# Nanobody substitutions against a Nocardia AMP-binding enzyme

An arginine on a β-strand, flanked by small hydrophobic side chains, is the landmark of this site on an AMP-binding enzyme from Nocardia. The binder is a nanobody that reaches the site mainly through CDR3. All structures and outcomes here come from computational prediction, and none has been checked by experiment.

The target sequence, possibly one domain of the enzyme: MAWTKSGELEYLGRTDFQVKLRGLRIELGEIEAALSAQPGVAQSVVVVRSDLHAGDQLVGYVVAGSDASVDVAAVRAGLSAVLPGYMVPAAIVV

The starting nanobody: QVQLVESGGGSVQAGGSLRLSCAASGSTLSTYTFGWFRQAPGKEREGVAALYAGDGRTYYANSVKGRFTVSLDNAKNTVYLQMNSLKPEDTALYYCAAFRGYATTVGFPEIYEYWGQGTQVTVSA

Modelled complex:
Amino acid sequence: MAWTKSGELEYLGRTDFQVKLRGLRIELGEIEAALSAQPGVAQSVVVVRSDLHAGDQLVGYVVAGSDASVDVAAVRAGLSAVLPGYMVPAAIVV
Amino acid sequence: QVQLVESGGGSVQAGGSLRLSCAASGSTLSTYTFGWFRQAPGKEREGVAALYAGDGRTYYANSVKGRFTVSLDNAKNTVYLQMNSLKPEDTALYYCAAFRGYATTVGFPEIYEYWGQGTQVTVSA
């Protein structure tokens, strides 16, 4: 089933989750797949979070693999290369 | 573990300048983003500026662009907020904060794991 817009994120296996953000449909799973494909990333979750000034934004959480390091600037650059700009998270938290 | 200690706050007339310092200690800081937040009485805490220590990229709230500059001195592990052309509206308690990761906006206090105690800035009309 689907994630709520309130950002209740519980462990459900990610197959195909869509959210509507500023009038655009966004597949969170596509972003998560792109994040998980980046060097050093073992797992990822993407959520929508509200910001007082900027409204709803995407935030990605990543878990580094065993003995791996994650270069978050490189991860974001890698996402920008394969995703349209509106799908790139505004924050990536390790 | 990261510890953050702010300093440099004080009182200044409108149009003046102040430089805040945030001394950081602990883990490898190059994997962290540092943020400056502020909170005026009766208002919610808001993001002001952010700096990613890994590459030095910076981001600012629209209300402070062109007036405030965030920077990092790697040798001293100290993040600065240079505040120019100060306005009474800039009066607030200013906090340094950090999280492990990267952000391209200043608006997510909840992703920041470490916070300083705050330093008061007061701007007189």
């Amino acid at each position: 089933m689907a994630w709520t817009k309130s950002g209740e994120l519980e462990y459900l296996g990610r197959t195909d989750f869509q959210v509507k953000l500023r009038g655009l449909r966004i597949e969170l799973g596509e972003i998560e797949a792109a994040l998980s494909a980046q060097p050093g990333v073992a797992q990822s979750v993407v959520v929508v979070r509200s910001d007082l000034h900027a409204g709803d934004q995407l935030v990605g959480y990543v878990v580094a693999g065993s003995d791996a390091s994650v270069d978050v600037a490189a991860v974001r650059a890698g996402l920008s290369a394969v995703l349209p700009g509106y799908m790139v998270p505004a924050a990536i938290v390790v | 573990q990261v510890q953050l200690v702010e300093s440099g706050g004080g009182s200044v007339q409108a149009g003046g300048s102040l430089r805040l310092s945030c001394a950081a200690s602990g883990s490898t800081l190059s994997t962290y983003t540092f943020g400056w937040f502020r909170q005026a009485p009766g208002k919610e805490r808001e993001g002001v500026a952010a700096l990613y220590a890994g590459d030095g990229r910076t981001y600012y709230a629209n209300s402070v662009k062109g007036r405030f500059t965030v920077s990092l001195d790697n040798a001293k592990n100290t993040v600065y907020l240079q505040m120019n052309s100060l306005k009474p509206e800039d009066t607030a308690l200013y906090y340094c904060a950090a999280f492990r990761g990267y952000a391209t906006t200043v608006g997510f206090p909840e992703i920041y794991e470490y916070w300083g105690q705050g330093t008061q800035v007061t701007v007189s009309a």

Numbering runs sequentially along each chain rather than by an antibody scheme, and residues are the binder's unless assigned to the target. At the outset, CDR3 runs along the target's Ala90 to Val94, making backbone hydrogen bonds, while Glu110 forms a salt bridge with that arginine, the target's Arg49. Each design is compared with the parent sequence, the best one up to that point.

## Arg100 to Phe, Phe108 to Leu

In the presence of phenylalanine in place of Arg100 and leucine in place of Phe108, predicted binding appears enhanced, and this design becomes the parent sequence. CDR3 position 100 keeps its packing and backbone hydrogen bond with the target's Val94. Phe108 spreads over the target's Arg49, Asp51, Gln57, Val59, Ala90 and Ala91, whereas leucine packs only against Asp51.

The smaller residue may let the loop settle differently: Gly107 and Pro109 now engage the target's Leu52, and framework Gly47 hydrogen-bonds through its backbone to the target's His53. Neither substitution can be credited alone.

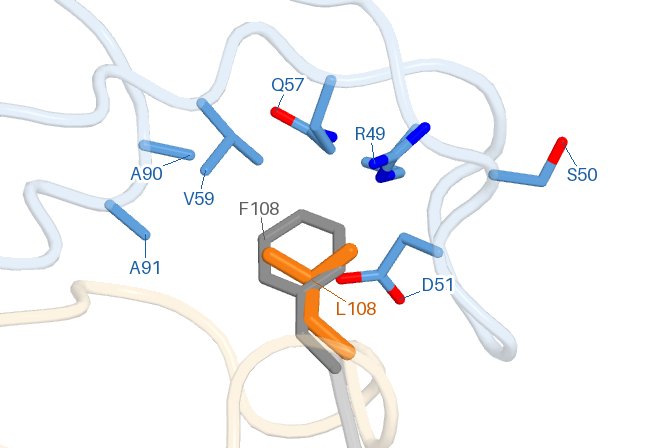
Leucine in place of Phe108 near the target's Arg49, Asp51, Gln57 and Val59, with the old side chain gray, the new one orange and target residues blue. Throughout, dashed lines are the polar contacts of just the one model drawn; a bond that most other predictions lack is treated as absent in the text.

## Phe100 to Ala, Tyr102 to Met

Against the target, the design with alanine in place of Phe100 and methionine in place of Tyr102 is predicted to outperform the parent sequence, and both substitutions carry forward. Alanine gives up packing on the target's Val94 but keeps the backbone hydrogen bond. Met102, also in CDR3, preserves tyrosine's backbone bond to the target's Ile92 and its packing on the target's helical Val72 and Arg76, and adds Ala73. A flexible, nonpolar chain may follow this helix better than a rigid ring.

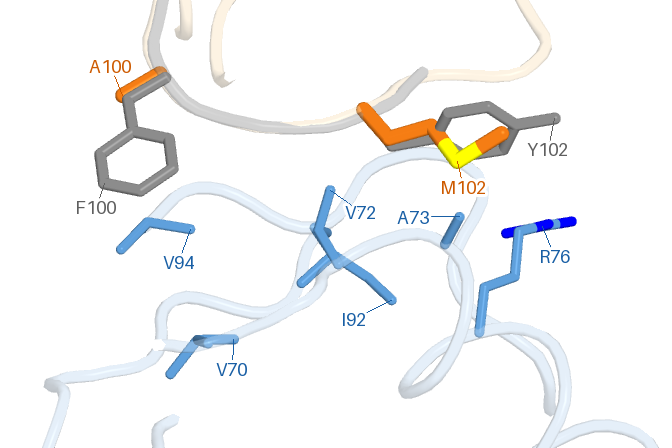
Alanine in place of Phe100 and methionine in place of Tyr102, with the target's Val72, Ala73, Arg76, Ile92 and Val94.

## Gly101 to Asn, Gly107 to Ser

Asparagine in place of Gly101, with serine in place of Gly107, is expected to weaken binding severely. In the parent sequence, Gly101 grazes the target's Val72 and Ile92 to Val94, and Gly107 shares a backbone hydrogen bond with the target's Leu52. The variant cannot be placed reliably, perhaps because one or both CDR3 positions lack room for a side chain.

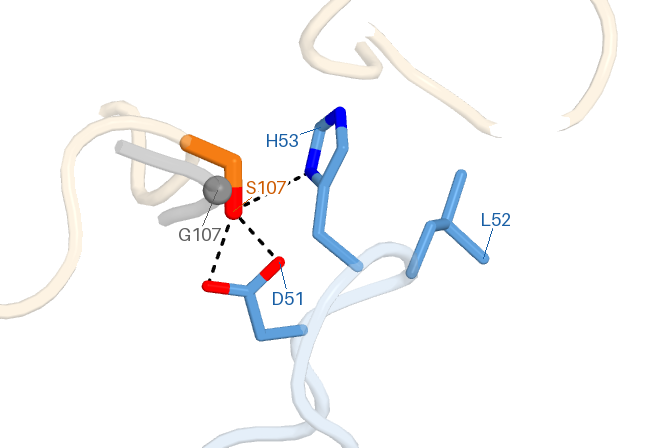
Serine in place of Gly107 beside the target's Asp51, Leu52 and His53.

## Met102 to Trp, Ala103 to Phe

With tryptophan in place of Met102 and phenylalanine in place of Ala103, computed affinity falls sharply. Tryptophan retains methionine's contacts, but Phe103 only skims the target's Ala90 and Ala91, where alanine sits snugly against Ala91. Thr104 also loses its packing on the target's Arg76, suggesting that the added bulk shifts this part of CDR3.

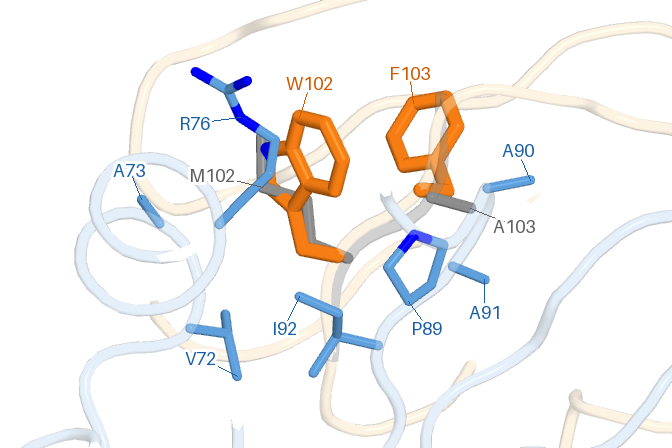
Tryptophan in place of Met102 and phenylalanine in place of Ala103, with the target's Val72, Arg76, Ala90 and Ala91.

## Tyr52 to Phe, Gly101 to Asp

Were the binder to take on phenylalanine in place of Tyr52 and aspartate in place of Gly101, the predicted result would be a large loss of binding. No dependable binding geometry emerges. Tyr52, in CDR2, rests on the target's Val72 and loses only a hydroxyl, so a charge forced among the nonpolar residues around Gly101 seems the likelier cause.

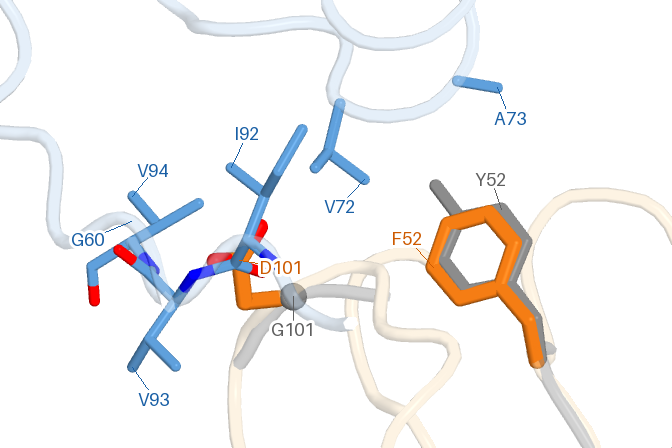
Phenylalanine in place of Tyr52 and aspartate in place of Gly101, laid onto the parent's pose near the target's Val72, Ile92 and Val93.

## Ala100 to Arg, Leu108 to Phe

In the presence of arginine in place of Ala100 and phenylalanine in place of Leu108, both starting residues, modelled binding appears greatly diminished. Arginine regains packing on the target's Val94. Leu108, which in the current parent sequence lies against the target's Arg49, Asp51 and Gln57, gives way to a ring that also reaches Ser50 and Val59. Ile111 loses its own contact with the target's Val59, so the ring may be crowding out a neighbor.

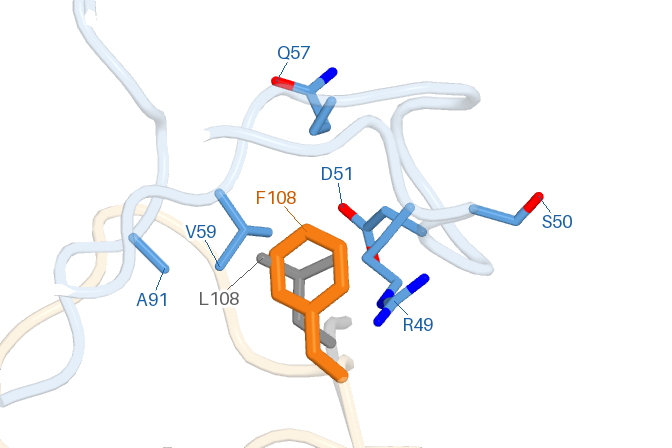
Phenylalanine in place of Leu108 among the target's Arg49, Ser50, Asp51, Gln57 and Val59.

## Thr105 to Arg, Pro109 to Lys

The design with arginine in place of Thr105 and lysine in place of Pro109 is predicted to perform far worse than the parent sequence, and its placement is uncertain. Thr105 normally hydrogen-bonds to the target's Asp51, and Pro109 packs against the target's Leu52. Long, charged chains probably cannot reproduce these close contacts, and losing proline may loosen CDR3.

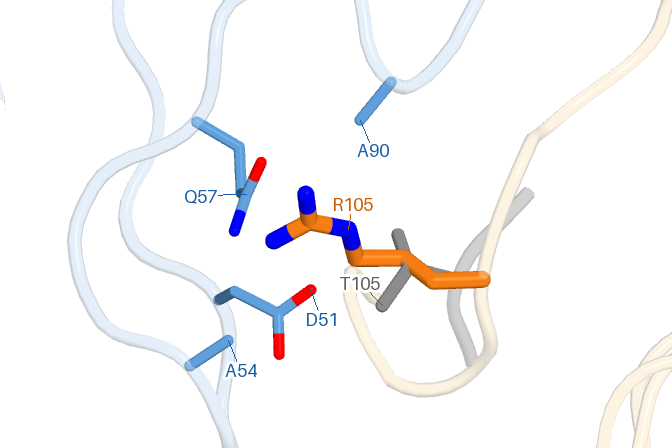
Arginine in place of Thr105, laid onto the parent's pose near the target's Asp51 and Gln57.

## Tyr52 to Ile, Gly107 to Ala

Isoleucine in place of Tyr52, with alanine in place of Gly107, is expected to impair binding heavily. The complex is too uncertain to read. Isoleucine may not reach the target's Val72 as the ring does, or even a methyl group at 107 may disturb the backbone bond to the target's Leu52.

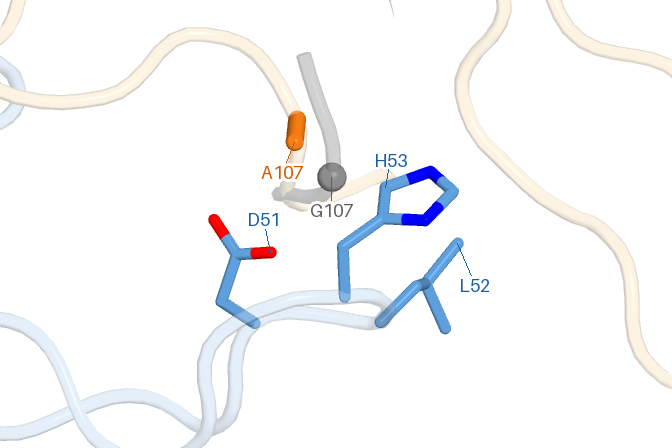
Alanine in place of Gly107, laid onto the parent's pose beside the target's Asp51, Leu52 and His53.

## Gly101 to Asn, Ala103 to Ser

With asparagine in place of Gly101 and serine in place of Ala103, predicted affinity drops steeply, and no trustworthy pose remains. Both substitutions put polar groups where the parent sequence lies against the target's nonpolar Ala91 to Val93, plausibly a poor match.

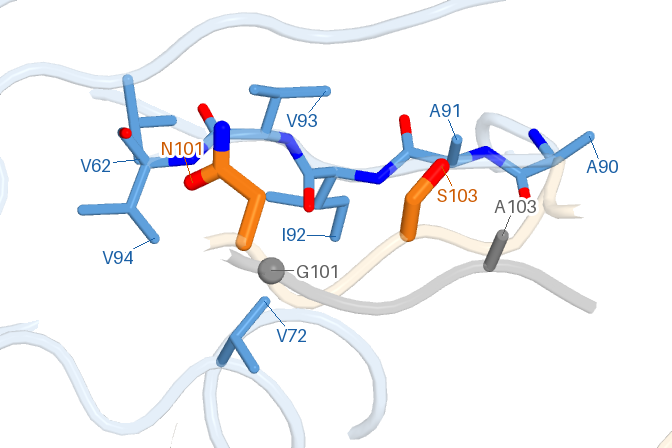
Asparagine in place of Gly101 and serine in place of Ala103, laid onto the parent's pose along the target's Ala90 to Val94.

## Phe99 to His, Ile111 to Leu

Were the binder to carry histidine in place of Phe99 and leucine in place of Ile111, a major loss of binding would be expected. Both original CDR3 residues pack against the target's Val93, which the more polar histidine only brushes. Leucine keeps the target's Val59 and Val93 and adds Ala91, but Thr104 slips off the target's Arg76. Poorer hydrophobic cover of that Val93 may contribute.

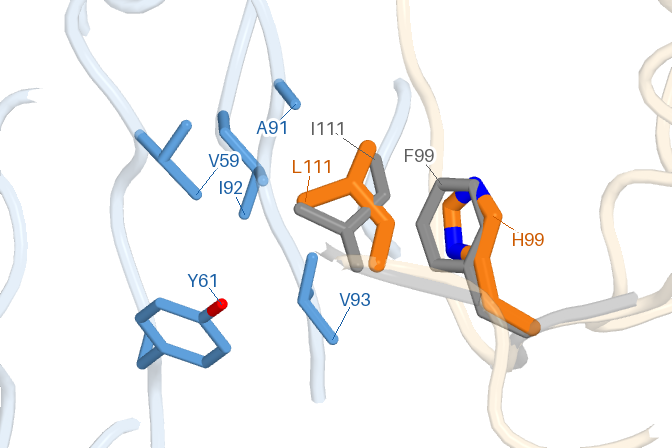
Histidine in place of Phe99 and leucine in place of Ile111, with the target's Val59, Ala91 and Val93.

## Arg57 to Glu, Gly107 to Ser

In the presence of glutamate in place of Arg57 and serine in place of Gly107, predicted binding appears diminished. CDR2 position 57 loses a marginal contact with the target's Ala73. Ser107 gives up the backbone bond to the target's Leu52 and merely grazes the target's Asp51 and Ala54, which is probably the greater cost. Since a pose survives here, Asn101 likely contributed to the earlier, larger loss with Ser107.

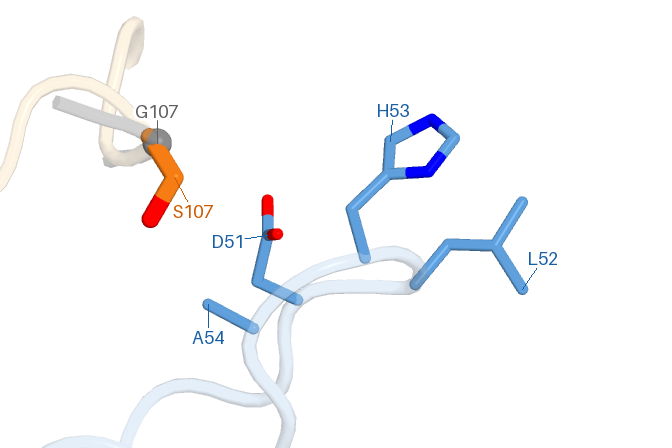
Serine in place of Gly107, with the target's Asp51, Leu52, His53 and Ala54.

## Gly107 to Tyr, Ile111 to Trp

Against the target, the design with tyrosine in place of Gly107 and tryptophan in place of Ile111 is computed to fare much worse than the parent sequence. It finds no convincing fit. Large rings may be too bulky where glycine meets the target's Leu52 and isoleucine covers the target's Val59 and Val93.

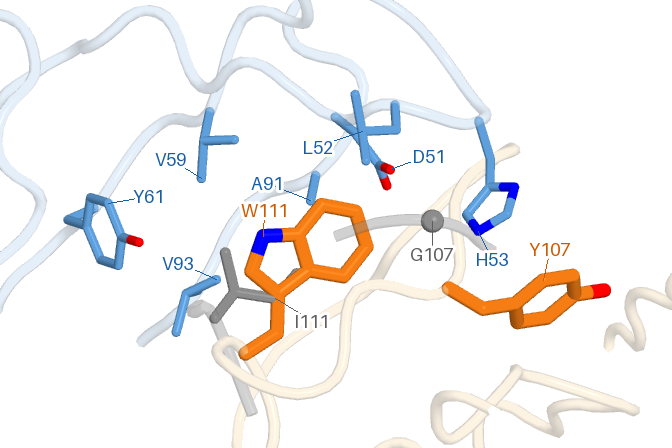
Tyrosine in place of Gly107 and tryptophan in place of Ile111, with the target's Leu52, Val59 and Val93.

## Asp55 to Asn, Ala103 to Pro

Asparagine in place of Asp55, with proline in place of Ala103, is expected to weaken binding drastically, leaving the pose unresolved. Asp55, in CDR2, has only a glancing contact with the target's Ala73. Proline is more suspect, since it constrains the backbone beside the target's Ala91, between two residues that hydrogen-bond to the target's main chain.

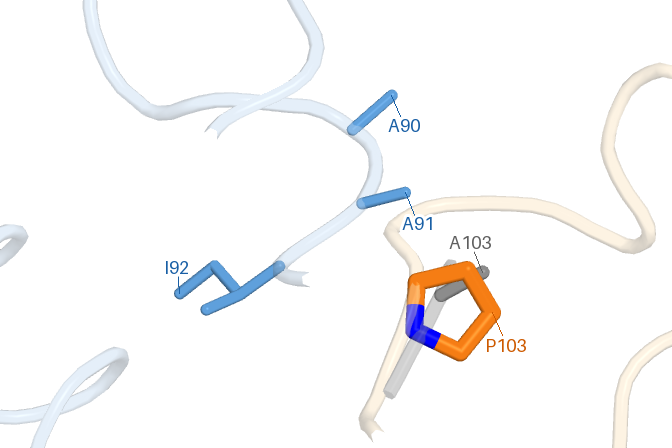
Proline in place of Ala103, laid onto the parent's pose beside the target's Ala90, Ala91 and Ile92.

## Met102 to Leu, Ala103 to Lys

With leucine in place of Met102 and lysine in place of Ala103, modelled affinity falls a long way, and the binder has no reliable position. Leucine preserves the nonpolar character facing the target's Val72, though it is branched. Lysine, bringing length and charge to alanine's close contact with the target's Ala91, is the more probable culprit.

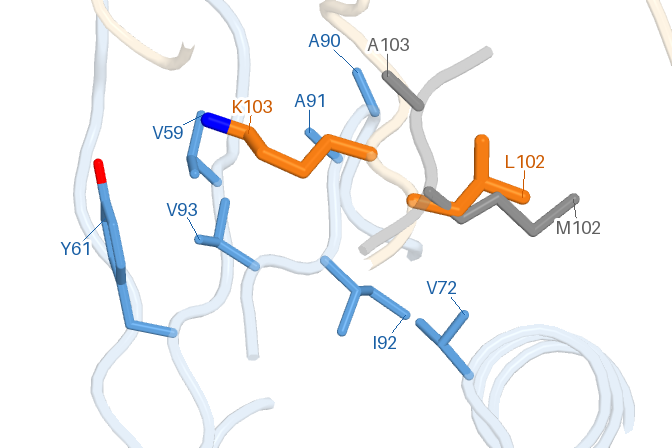
Leucine in place of Met102 and lysine in place of Ala103, laid onto the parent's pose near the target's Val72, Ala91 and Ile92.

## Asp55 to Asn, Glu110 to Tyr

Were the binder to adopt asparagine in place of Asp55 and tyrosine in place of Glu110, predicted binding would be about the same, and the parent sequence stays. Neither new residue holds a steady contact, so the light touch on the target's Ala73 and the salt bridge to the target's Arg49 both disappear. That bridge seems dispensable, perhaps because it is exposed to solvent. Tolerance of Asn55 also points to Pro103 as the cause of the earlier loss.

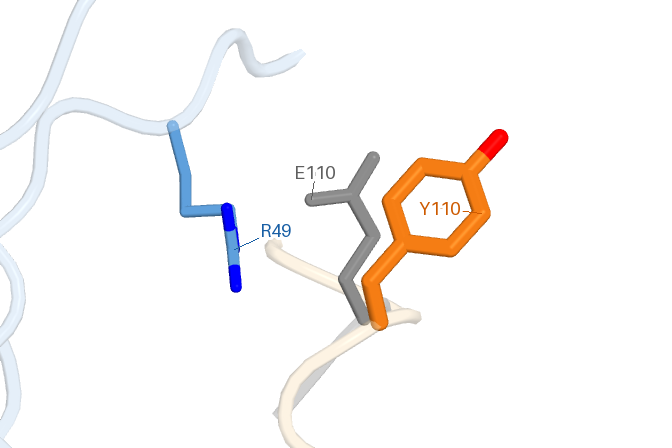
Tyrosine in place of Glu110 beside the target's Arg49.

## Tyr52 to Trp, Gly101 to Pro

In the presence of tryptophan in place of Tyr52 and proline in place of Gly101, computed binding appears much reduced, with no credible pose. Tryptophan enlarges the ring facing the target's Val72, while proline may distort the backbone running along the target's Ile92 to Val94. Their effects cannot be separated.

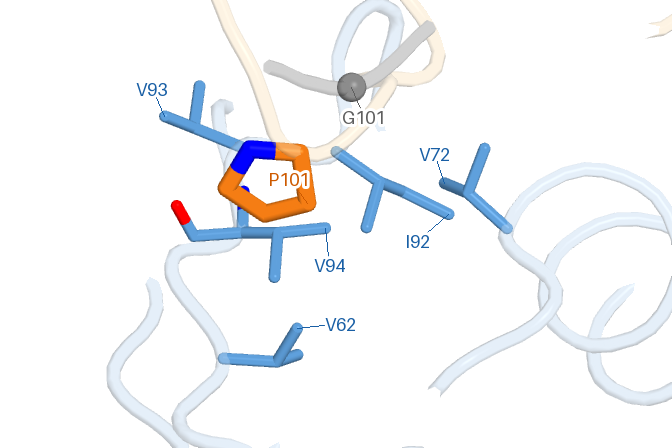
Proline in place of Gly101, laid onto the parent's pose near the target's Val72, Ile92, Val93 and Val94.

## The resulting nanobody

The best design overall has alanine in place of Arg100, methionine in place of Tyr102 and leucine in place of Phe108. It is predicted to bind far better than the starting nanobody, with a confidently modelled interface.

Its sequence: QVQLVESGGGSVQAGGSLRLSCAASGSTLSTYTFGWFRQAPGKEREGVAALYAGDGRTYYANSVKGRFTVSLDNAKNTVYLQMNSLKPEDTALYYCAAFAGMATTVGLPEIYEYWGQGTQVTVSA

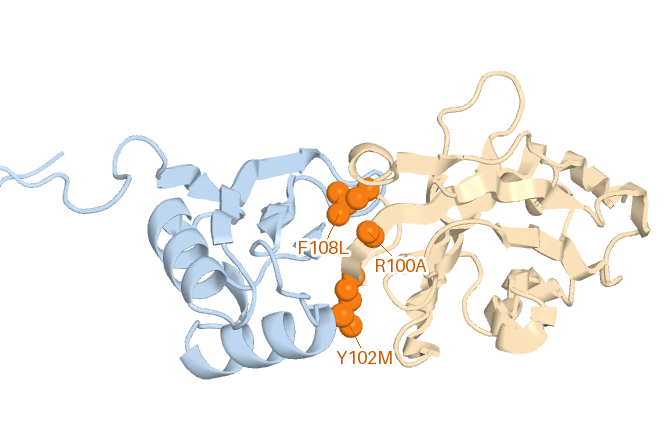
The whole final complex, with the target pale blue, the binder pale orange and the side chains that differ from the start as orange spheres.

## What this target wants

The predictions favor a CDR3 that lies close along the target, with positions 100, 102 and 104 making backbone hydrogen bonds to the target's Val94, Ile92 and Ala90. Alanine suffices at 100, and a flexible hydrophobic chain at 102 suits the target's helix. Phe99 and Ile111 supply nonpolar cover for the target's Val93, and Tyr52 for its Val72. Around the target's Asp51 and Leu52, the favored arrangement is a short hydrogen-bonding threonine at 105, a medium-sized leucine at 108 and proline at 109, supported by framework Phe37 on the target's Leu52 and Gly47 at its His53.

The predictions argue most consistently against enlarging Gly101, Ala103 or Gly107. Every design that does so fares worse, although each also carries a second substitution. Asp55 and Glu110 appear to offer more freedom. Overall, the models favor small residues and intact backbone pairing over added bulk or charge.